Client: The target is tRNA nucleotidyltransferase from Photobacterium: MTADKVIQIYSLFQQSAITVWIDGGWGIDALLGQQTRNHSDLDIVIQVHDVEKAIHILQEKGYMKQAEANVGDHNFVMIGDTDQIDFHVICFDDDGKGIYGPPDKNVFYPDYAFGHSGEIKGLTVNCISPQYQLESHSGYALRPCDFLDTQRLCEEFQLPVPCWLEPLS

The starting minibinder is: MSEERRRELEAIQAQMRKNFENRLKMLQDELAYLKKSGASKEAIQKTQDAINSLIERYEDGLRKVKREFQ

The two are predicted to dock like this:
Amino acid sequence: MTADKVIQIYSLFQQSAITVWIDGGWGIDALLGQQTRNHSDLDIVIQVHDVEKAIHILQEKGYMKQAEANVGDHNFVMIGDTDQIDFHVICFDDDGKGIYGPPDKNVFYPDYAFGHSGEIKGLTVNCISPQYQLESHSGYALRPCDFLDTQRLCEEFQLPVPCWLEPLS
Amino acid sequence: MSEERRRELEAIQAQMRKNFENRLKMLQDELAYLKKSGASKEAIQKTQDAINSLIERYEDGLRKVKREFQ
Repeated sequence: MTADKVIQIYSLFQQSAITVWIDGGWGIDALLGQQTRNHSDLDIVIQVHDVEKAIHILQEKGYMKQAEANVGDHNFVMIGDTDQIDFHVICFDDDGKGIYGPPDKNVFYPDYAFGHSGEIKGLTVNCISPQYQLESHSGYALRPCDFLDTQRLCEEFQLPVPCWLEPLS
Repeated sequence: MSEERRRELEAIQAQMRKNFENRLKMLQDELAYLKKSGASKEAIQKTQDAINSLIERYEDGLRKVKREFQ
């Protein structure tokens, strides 16, 4: 997933009035204002009412929805020739939380996850916030790229280094 | 997938599971304490939300790691 492809995809969604937030590794690099490493995928947060149109736009660009990668209706992957796009689907509630998955499970992006922007090759993009990027990395062993991403994020935004970011083994 | 890559994937997944189980137990123990001590509905719900979020992040992390090793 190249920076030029991220810009192309993001711009296609904006031209279609689809609001998205860049998450994951590309989201962190956007918040840092520079590409720090190669990324194999693009992680996107999207509202439920925009999903069908977003899928259609990407299908016209040669992406295909991968059914075996689905988790309910709220997480799916679209596979391209050399890259992939991971979608996390939300519905905003009255408090500004992005409800992720079945409402009765009460899994959500907090209100402070939204309202941040970053930059990719001069394009301003909506991003998941530095604080929530850090919090959402809790609960699993970090790959080398996750460790580097979260360290850079903590340094740039003056965030406290979490205990799980220290060597676990 | 090579035998070396498969062993690497299994080692990462084993570490992820260990961290998840430890964290889940801590939150489940906290939830049980809050209920027994008569804590507010808000405090109980906040801990339940943290458990649900941890499960979802763990499952998402497993899917991402598996895709990277394919």

Consultant: Every structure and every effect on binding here is a computer prediction, not a measurement.

Client: What happens with Gln45→Tyr/Arg63→Lys in the binder's second helix?

Consultant: The starting design has no reliable placement on the target, so neither residue has a known partner. The variant ranks worse. Its placement is just as uncertain, leaving no contacts to explain why.

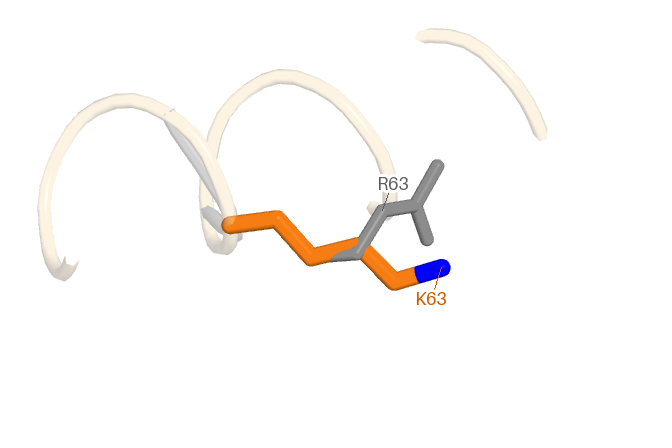
Arg63→Lys, with the old binder overlaid on the new pose and no target residue near enough to draw; close-ups show old side chains in gray, new ones in orange and target residues in blue. Only one of the repeated predictions is pictured each time, with dashes for its possible hydrogen bonds; the text follows the consensus of the predictions, so the two can differ.

Client: And Glu56→Asp/Lys64→Ser, in the same helix?

Consultant: Again, the original contacts are unknown. The calculation disfavors this pair of shorter side chains, and the binder still finds no convincing position.

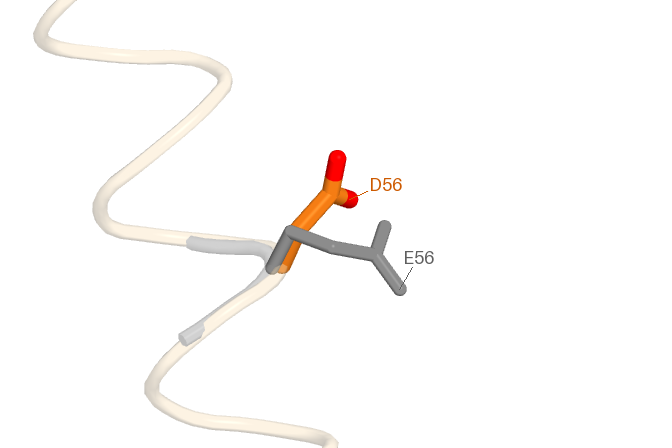
Glu56→Asp, with the old binder overlaid on the new pose and no target residue within drawing range.

Client: How about Gln45→Arg/Glu56→Leu/Arg63→Val?

Consultant: All lie in the second helix, without established partners. Together they are expected to hurt. The docking remains unreliable, and no single swap can be blamed.

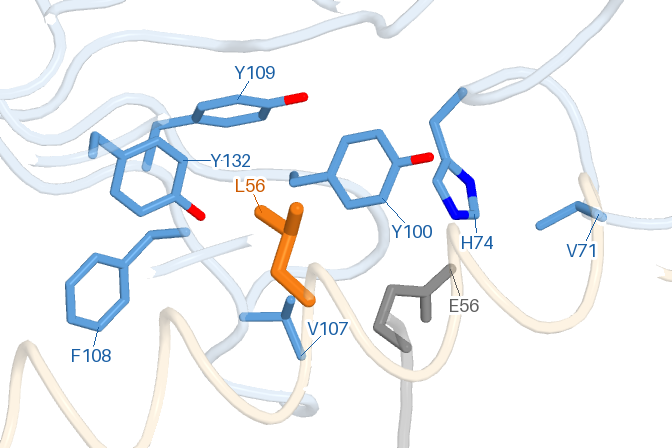
Glu56→Leu, with target residues including Val71, Tyr100 and Val107.

Client: What about Asp49→Asn/Glu68→Ile?

Consultant: These remove acidic side chains from the second helix, neither with a known contact. The variant ranks worse, with no trustworthy pose to suggest a cause.

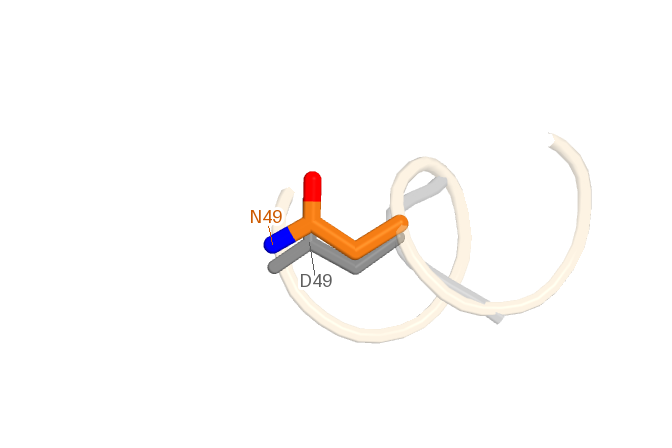
Asp49→Asn, with the old binder overlaid on the new pose and no target residue close enough to show.

Client: And Phe20→Thr/Ser53→Leu, one swap in each helix?

Consultant: Neither original residue can be placed against the target. The ranking is essentially unchanged and the pose stays unresolved, so the starting sequence remains the working design.

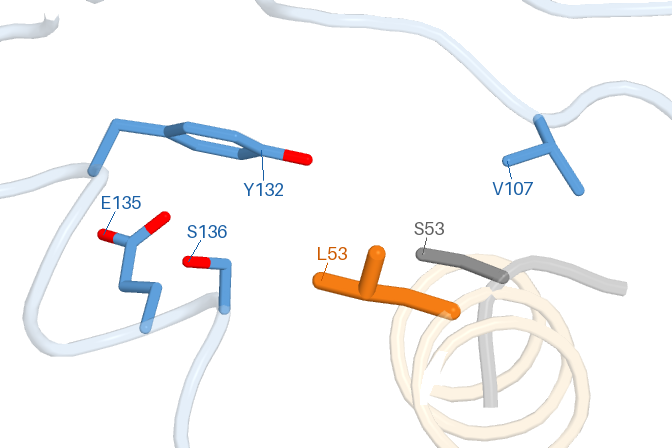
Ser53→Leu, with the target's Val107, Tyr132, Glu135 and Ser136.

Client: What does Gln15→Glu/Glu56→Met do?

Consultant: Gln15, in the first helix, and Glu56 have no assignable contacts beforehand. This variant ranks better and becomes the working design, now with a credible pose. Met56 rests against the target's Tyr100 and Val107, while Glu15 has no consistent partner. Flexible, nonpolar methionine plausibly suits that patch better than a carboxylate, though the swaps are not separated. Leucine here gave no such pose, but it came with other changes.

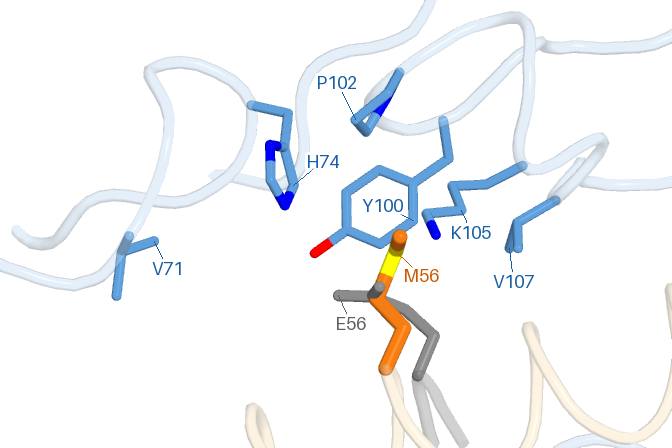
Glu56→Met, with target residues including Tyr100, Pro102 and Val107.

Client: How does Arg57→Phe/Asp60→Glu fare?

Consultant: In the second helix, Arg57 hydrogen-bonds to the target's Tyr132 and lies against its Tyr140. The binder's Asp60 hydrogen-bonds to the target's His88 and Tyr100. The calculation favors the pair, and both carry forward. Phe57 settles against the target's Tyr100 and Tyr109, while Glu60 keeps the hydrogen bonds and also leans on Tyr100. An aromatic ring among tyrosines and a longer acid could each contribute.

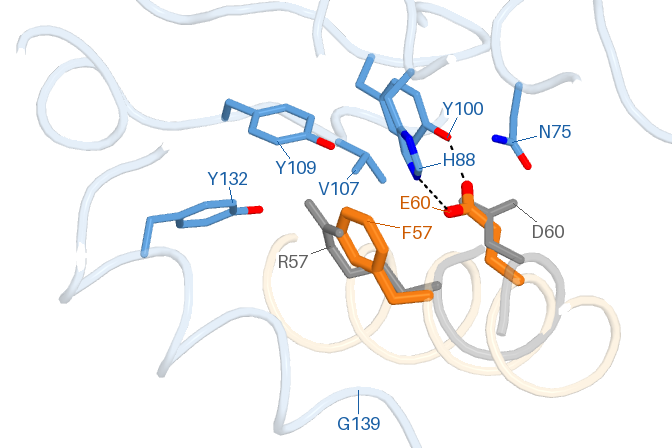
Arg57→Phe/Asp60→Glu, with target residues including His88, Tyr100, Tyr109 and Tyr132.

Client: What about Arg67→Gln alone?

Consultant: Near the end of the second helix, Arg67 forms salt bridges with the target's Glu68 and Asp86 and touches its Val77. The swap is expected to hurt, so arginine stays. Gln67 only grazes the target's Gln66 and Gln84. Being shorter and neutral, it probably cannot replace arginine at this acidic site.

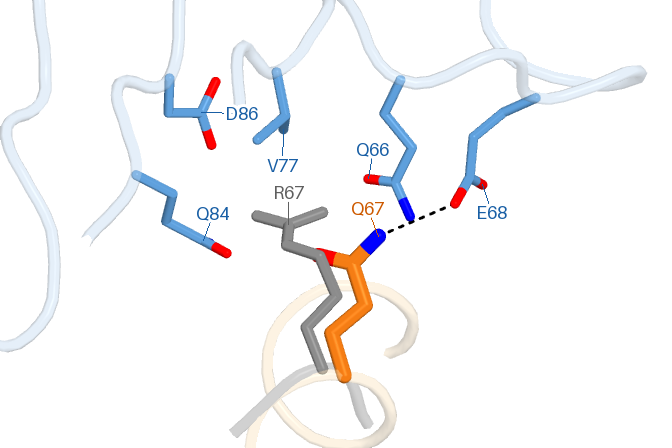
Arg67→Gln, with the target's Gln66, Glu68, Val77, Gln84 and Asp86.

Client: And Asp49→Asn by itself?

Consultant: Asp49 hydrogen-bonds to Asn106 and contacts Phe108, both in a target loop. This variant ranks better and becomes the working design. Asn49 simply rests against Asn106. Elsewhere, the binder's Ser53 picks up the target's Val107, and the binder's Arg23 leaves the target's Trp164. Those contacts do not clearly explain the gain, though a neutral amide may be easier to bury. The earlier setback with this swap involved a different background and Glu68→Ile.

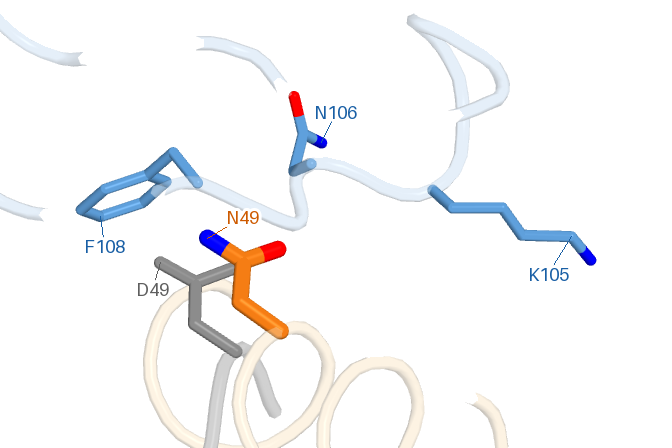
Asp49→Asn, with the target's Lys105, Asn106 and Phe108.

Client: What comes of Met16→Tyr/Gly61→Ala?

Consultant: Met16, in the first helix, touches the target's Ala141, while Gly61, in the second, has no regular partner. The pair is expected to help, and both swaps are kept. Tyr16 spans the target's Ala141 and Arg143, and Ala61 brushes Ala141. The binder's Ile12 and Asn19 also gain contact with the target's Arg143 and Tyr140, respectively. Tyrosine may cover this loop more fully, and alanine may steady the helix, but their shares are unknown.

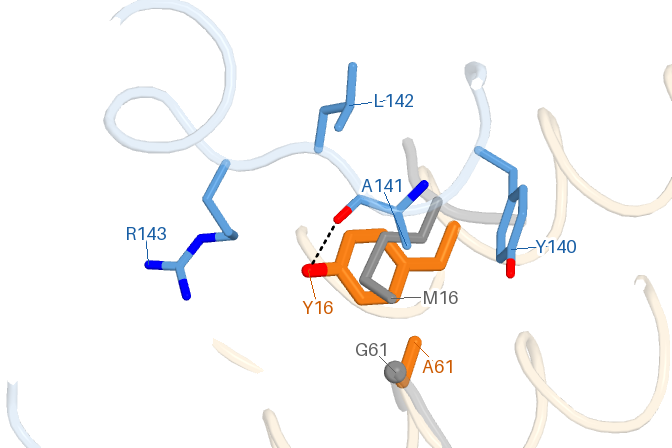
Met16→Tyr/Gly61→Ala, with the target's Tyr140, Ala141, Leu142 and Arg143.

Client: How about Tyr16→Arg/Leu54→Phe?

Consultant: Tyr16 lies on the target's Ala141 and Arg143, and Leu54, in the second helix, on its Tyr140. The calculation strongly disfavors this variant. Arg16 brings a positive charge close to the target's Arg143, Phe54 finds no lasting contact, and the binder's Ile12 comes away from Arg143. Repulsion and lost packing are both plausible causes.

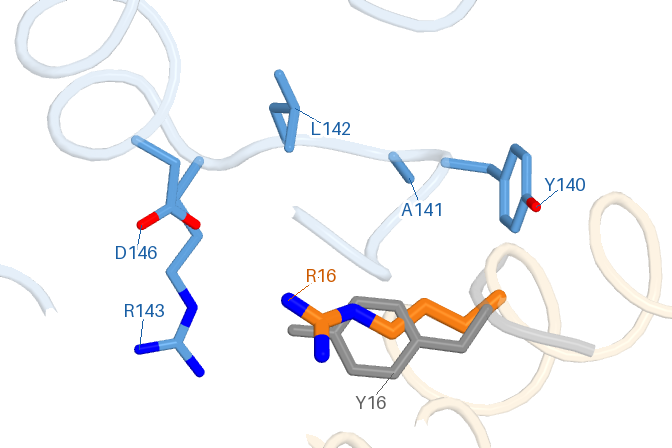
Tyr16→Arg, with target residues including Ala141, Arg143 and Asp146.

Client: And Asn52→Gly/Arg67→Gln?

Consultant: Asn52, in the second helix, rests on the target's Lys105 and hydrogen-bonds to its backbone. Arg67 still has its salt bridges to the target's Glu68 and Asp86 and its contact with Val77. The variant ranks far worse, and the binder no longer docks reliably. Arg67→Gln was already disfavored alone, and glycine may add to the damage by removing a contact and loosening the helix.

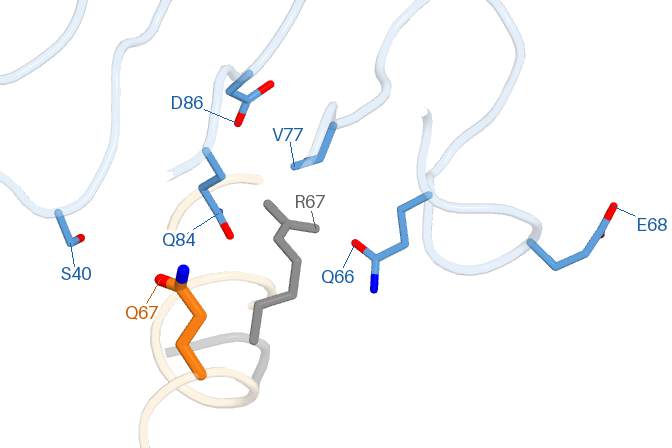
Arg67→Gln, with target residues including Glu68, Val77 and Asp86.

Client: What does Asn49→His do?

Consultant: Asn49 sits against the target's Asn106. Histidine ranks worse, so asparagine stays. His49 hydrogen-bonds to the backbone of Asn106 and contacts the target's Val107 and Phe108, but the binder's Ile12 loses the target's Arg143. The bulkier ring may nudge the whole binder, enriching local contacts at a cost elsewhere.

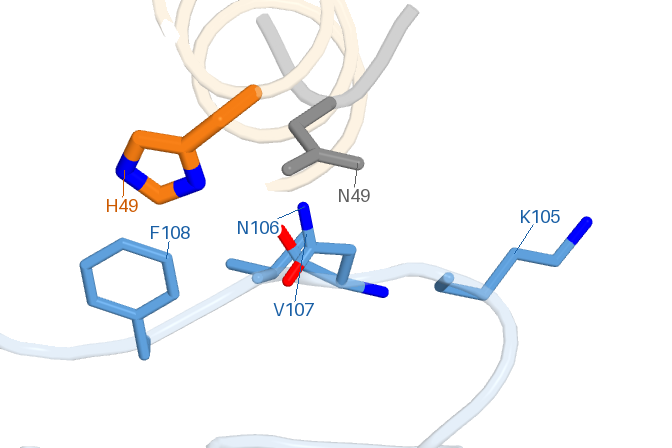
Asn49→His, with the target's Lys105, Asn106, Val107 and Phe108.

Client: What about Asn19→Ala/Asn22→Ala/Ser53→Asn?

Consultant: In the first helix, Asn19 touches the target's Tyr140, and Asn22 has no steady partner. In the second, Ser53 touches the target's Val107. The calculation favors the combination, which becomes the working design. Ala19 fits against the target's Tyr140 and Ala141, Ala22 remains unengaged, and Asn53 skims its Val107 and Phe108.

The binder's Arg23 regains the target's Trp164, and Asn49 gains a hydrogen bond to its Asn106 and contact with its Phe108. Meanwhile, the binder's Asn52, Leu54 and Phe57 lose their packing against the target's Lys105, Tyr140 and Tyr100, respectively. Alanine's small size and helix preference may help, but no swap is isolated.

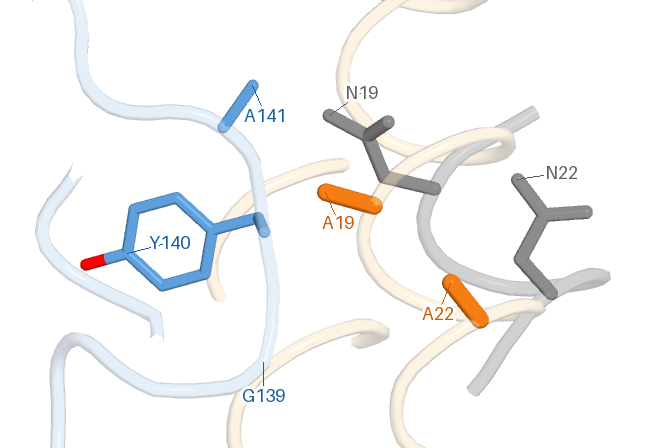
Asn19→Ala/Asn22→Ala, with the target's Gly139, Tyr140 and Ala141.

Client: And Asn53→Gly/Val65→Glu?

Consultant: Both sit in the second helix, Asn53 lightly touching the target's Val107 and Phe108, and Val65 its Arg143. This pair is expected to hurt badly. Glu65 makes a salt bridge with Arg143 and Gly53 just reaches Val107, but the binder shifts. Its Asn49, Asn52 and Phe57 gain packing, while Ile12, Tyr16 and Arg23 lose the target's Arg143, Tyr140 and Trp164, respectively. The new bridge apparently cannot offset a displaced first helix, and glycine may also destabilize the second.

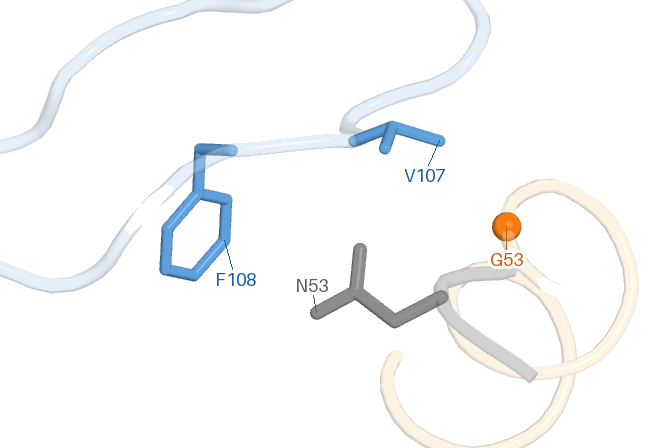
Asn53→Gly, with the target's Val107 and Phe108.

Client: How does Asn52→Tyr fare?

Consultant: Asn52 now makes only glancing contact with the target's Lys105, Asn106 and Val107. The variant ranks far worse. Tyr52 does lie against Asn106, so the contacts offer no clear explanation. The large ring may fit poorly beside this loop.

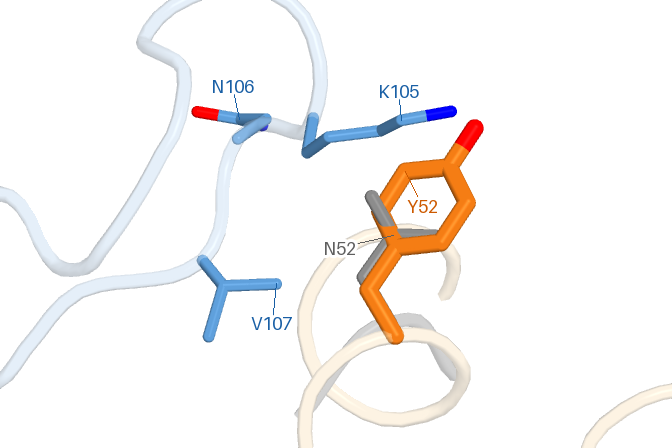
Asn52→Tyr, with the target's Lys105, Asn106 and Val107.

Client: What about Glu60→Ser/Phe69→Leu?

Consultant: Glu60 hydrogen-bonds to the target's His88 and Tyr100 and leans on that tyrosine. Phe69, near the binder's end, grazes the target's Arg143. The calculation heavily disfavors the pair, and no dependable pose remains. Serine is probably too short for the bonds that both aspartate and glutamate made, although Phe69→Leu may share the blame.

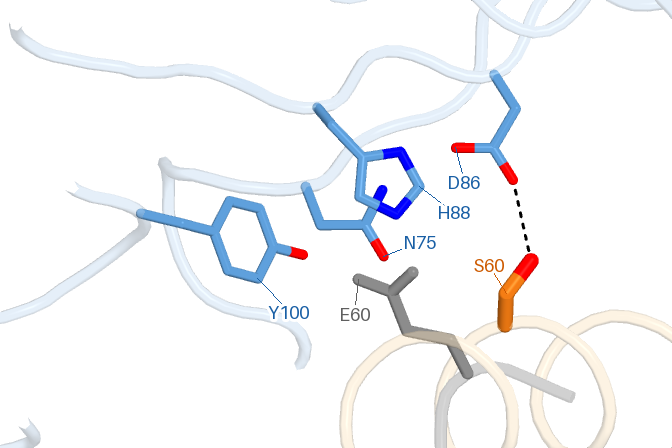
Glu60→Ser, with the target's Asn75, Asp86, His88 and Tyr100.

Client: Which design comes out best overall?

Consultant: The working design carrying Gln15→Glu/Met16→Tyr/Asn19→Ala/Asn22→Ala/Asp49→Asn/Ser53→Asn/Glu56→Met/Arg57→Phe/Asp60→Glu/Gly61→Ala. It ranks far better than the start and has a confidently predicted interface. Its sequence is: MSEERRRELEAIQAEYRKAFEARLKMLQDELAYLKKSGASKEAIQKTQNAINNLIMFYEEALRKVKREFQ

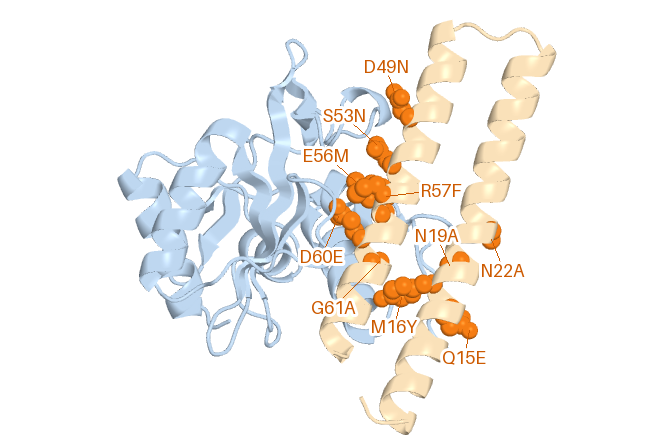
The final complex, with the target in pale blue, the binder in pale orange and side chains that differ from the start as orange spheres.

Client: So what does this target want from a binder?

Consultant: The predictions favor a second helix with a nonpolar middle and well-placed charges. The binder's Met56 covers the target's Tyr100 and Val107, and Phe57 ends up against its Tyr132, Glu135 and Ser136. Leu54 meets the target's Ser138 and Gly139, and Ala61 its Tyr140. Binder position 60 suits an acid that reaches the target's His88 and Tyr100, and position 67 suits arginine, paired with its Asp86.

The model also has the binder's Lys64 bridging to the target's Asp41 and Asp43, Arg63 hydrogen-bonding to its Asn75, and the binder's Glu68 pairing with its Arg143, though none of these was changed alone. Beside the target's Asn106 loop, asparagine is preferred at binder positions 49 and 52.

On the first helix, the predictions favor Ile12, aromatic Tyr16 and small Ala19 along the target's Tyr140 to Arg143 stretch, with Arg23 on its Trp164. They argue against losing the charge at binder position 67 or adding bulk at 49 or 52. Less certainly, because the swaps came in pairs, they warn against a positive charge at 16, serine at 60 and glycine at 52 or 53.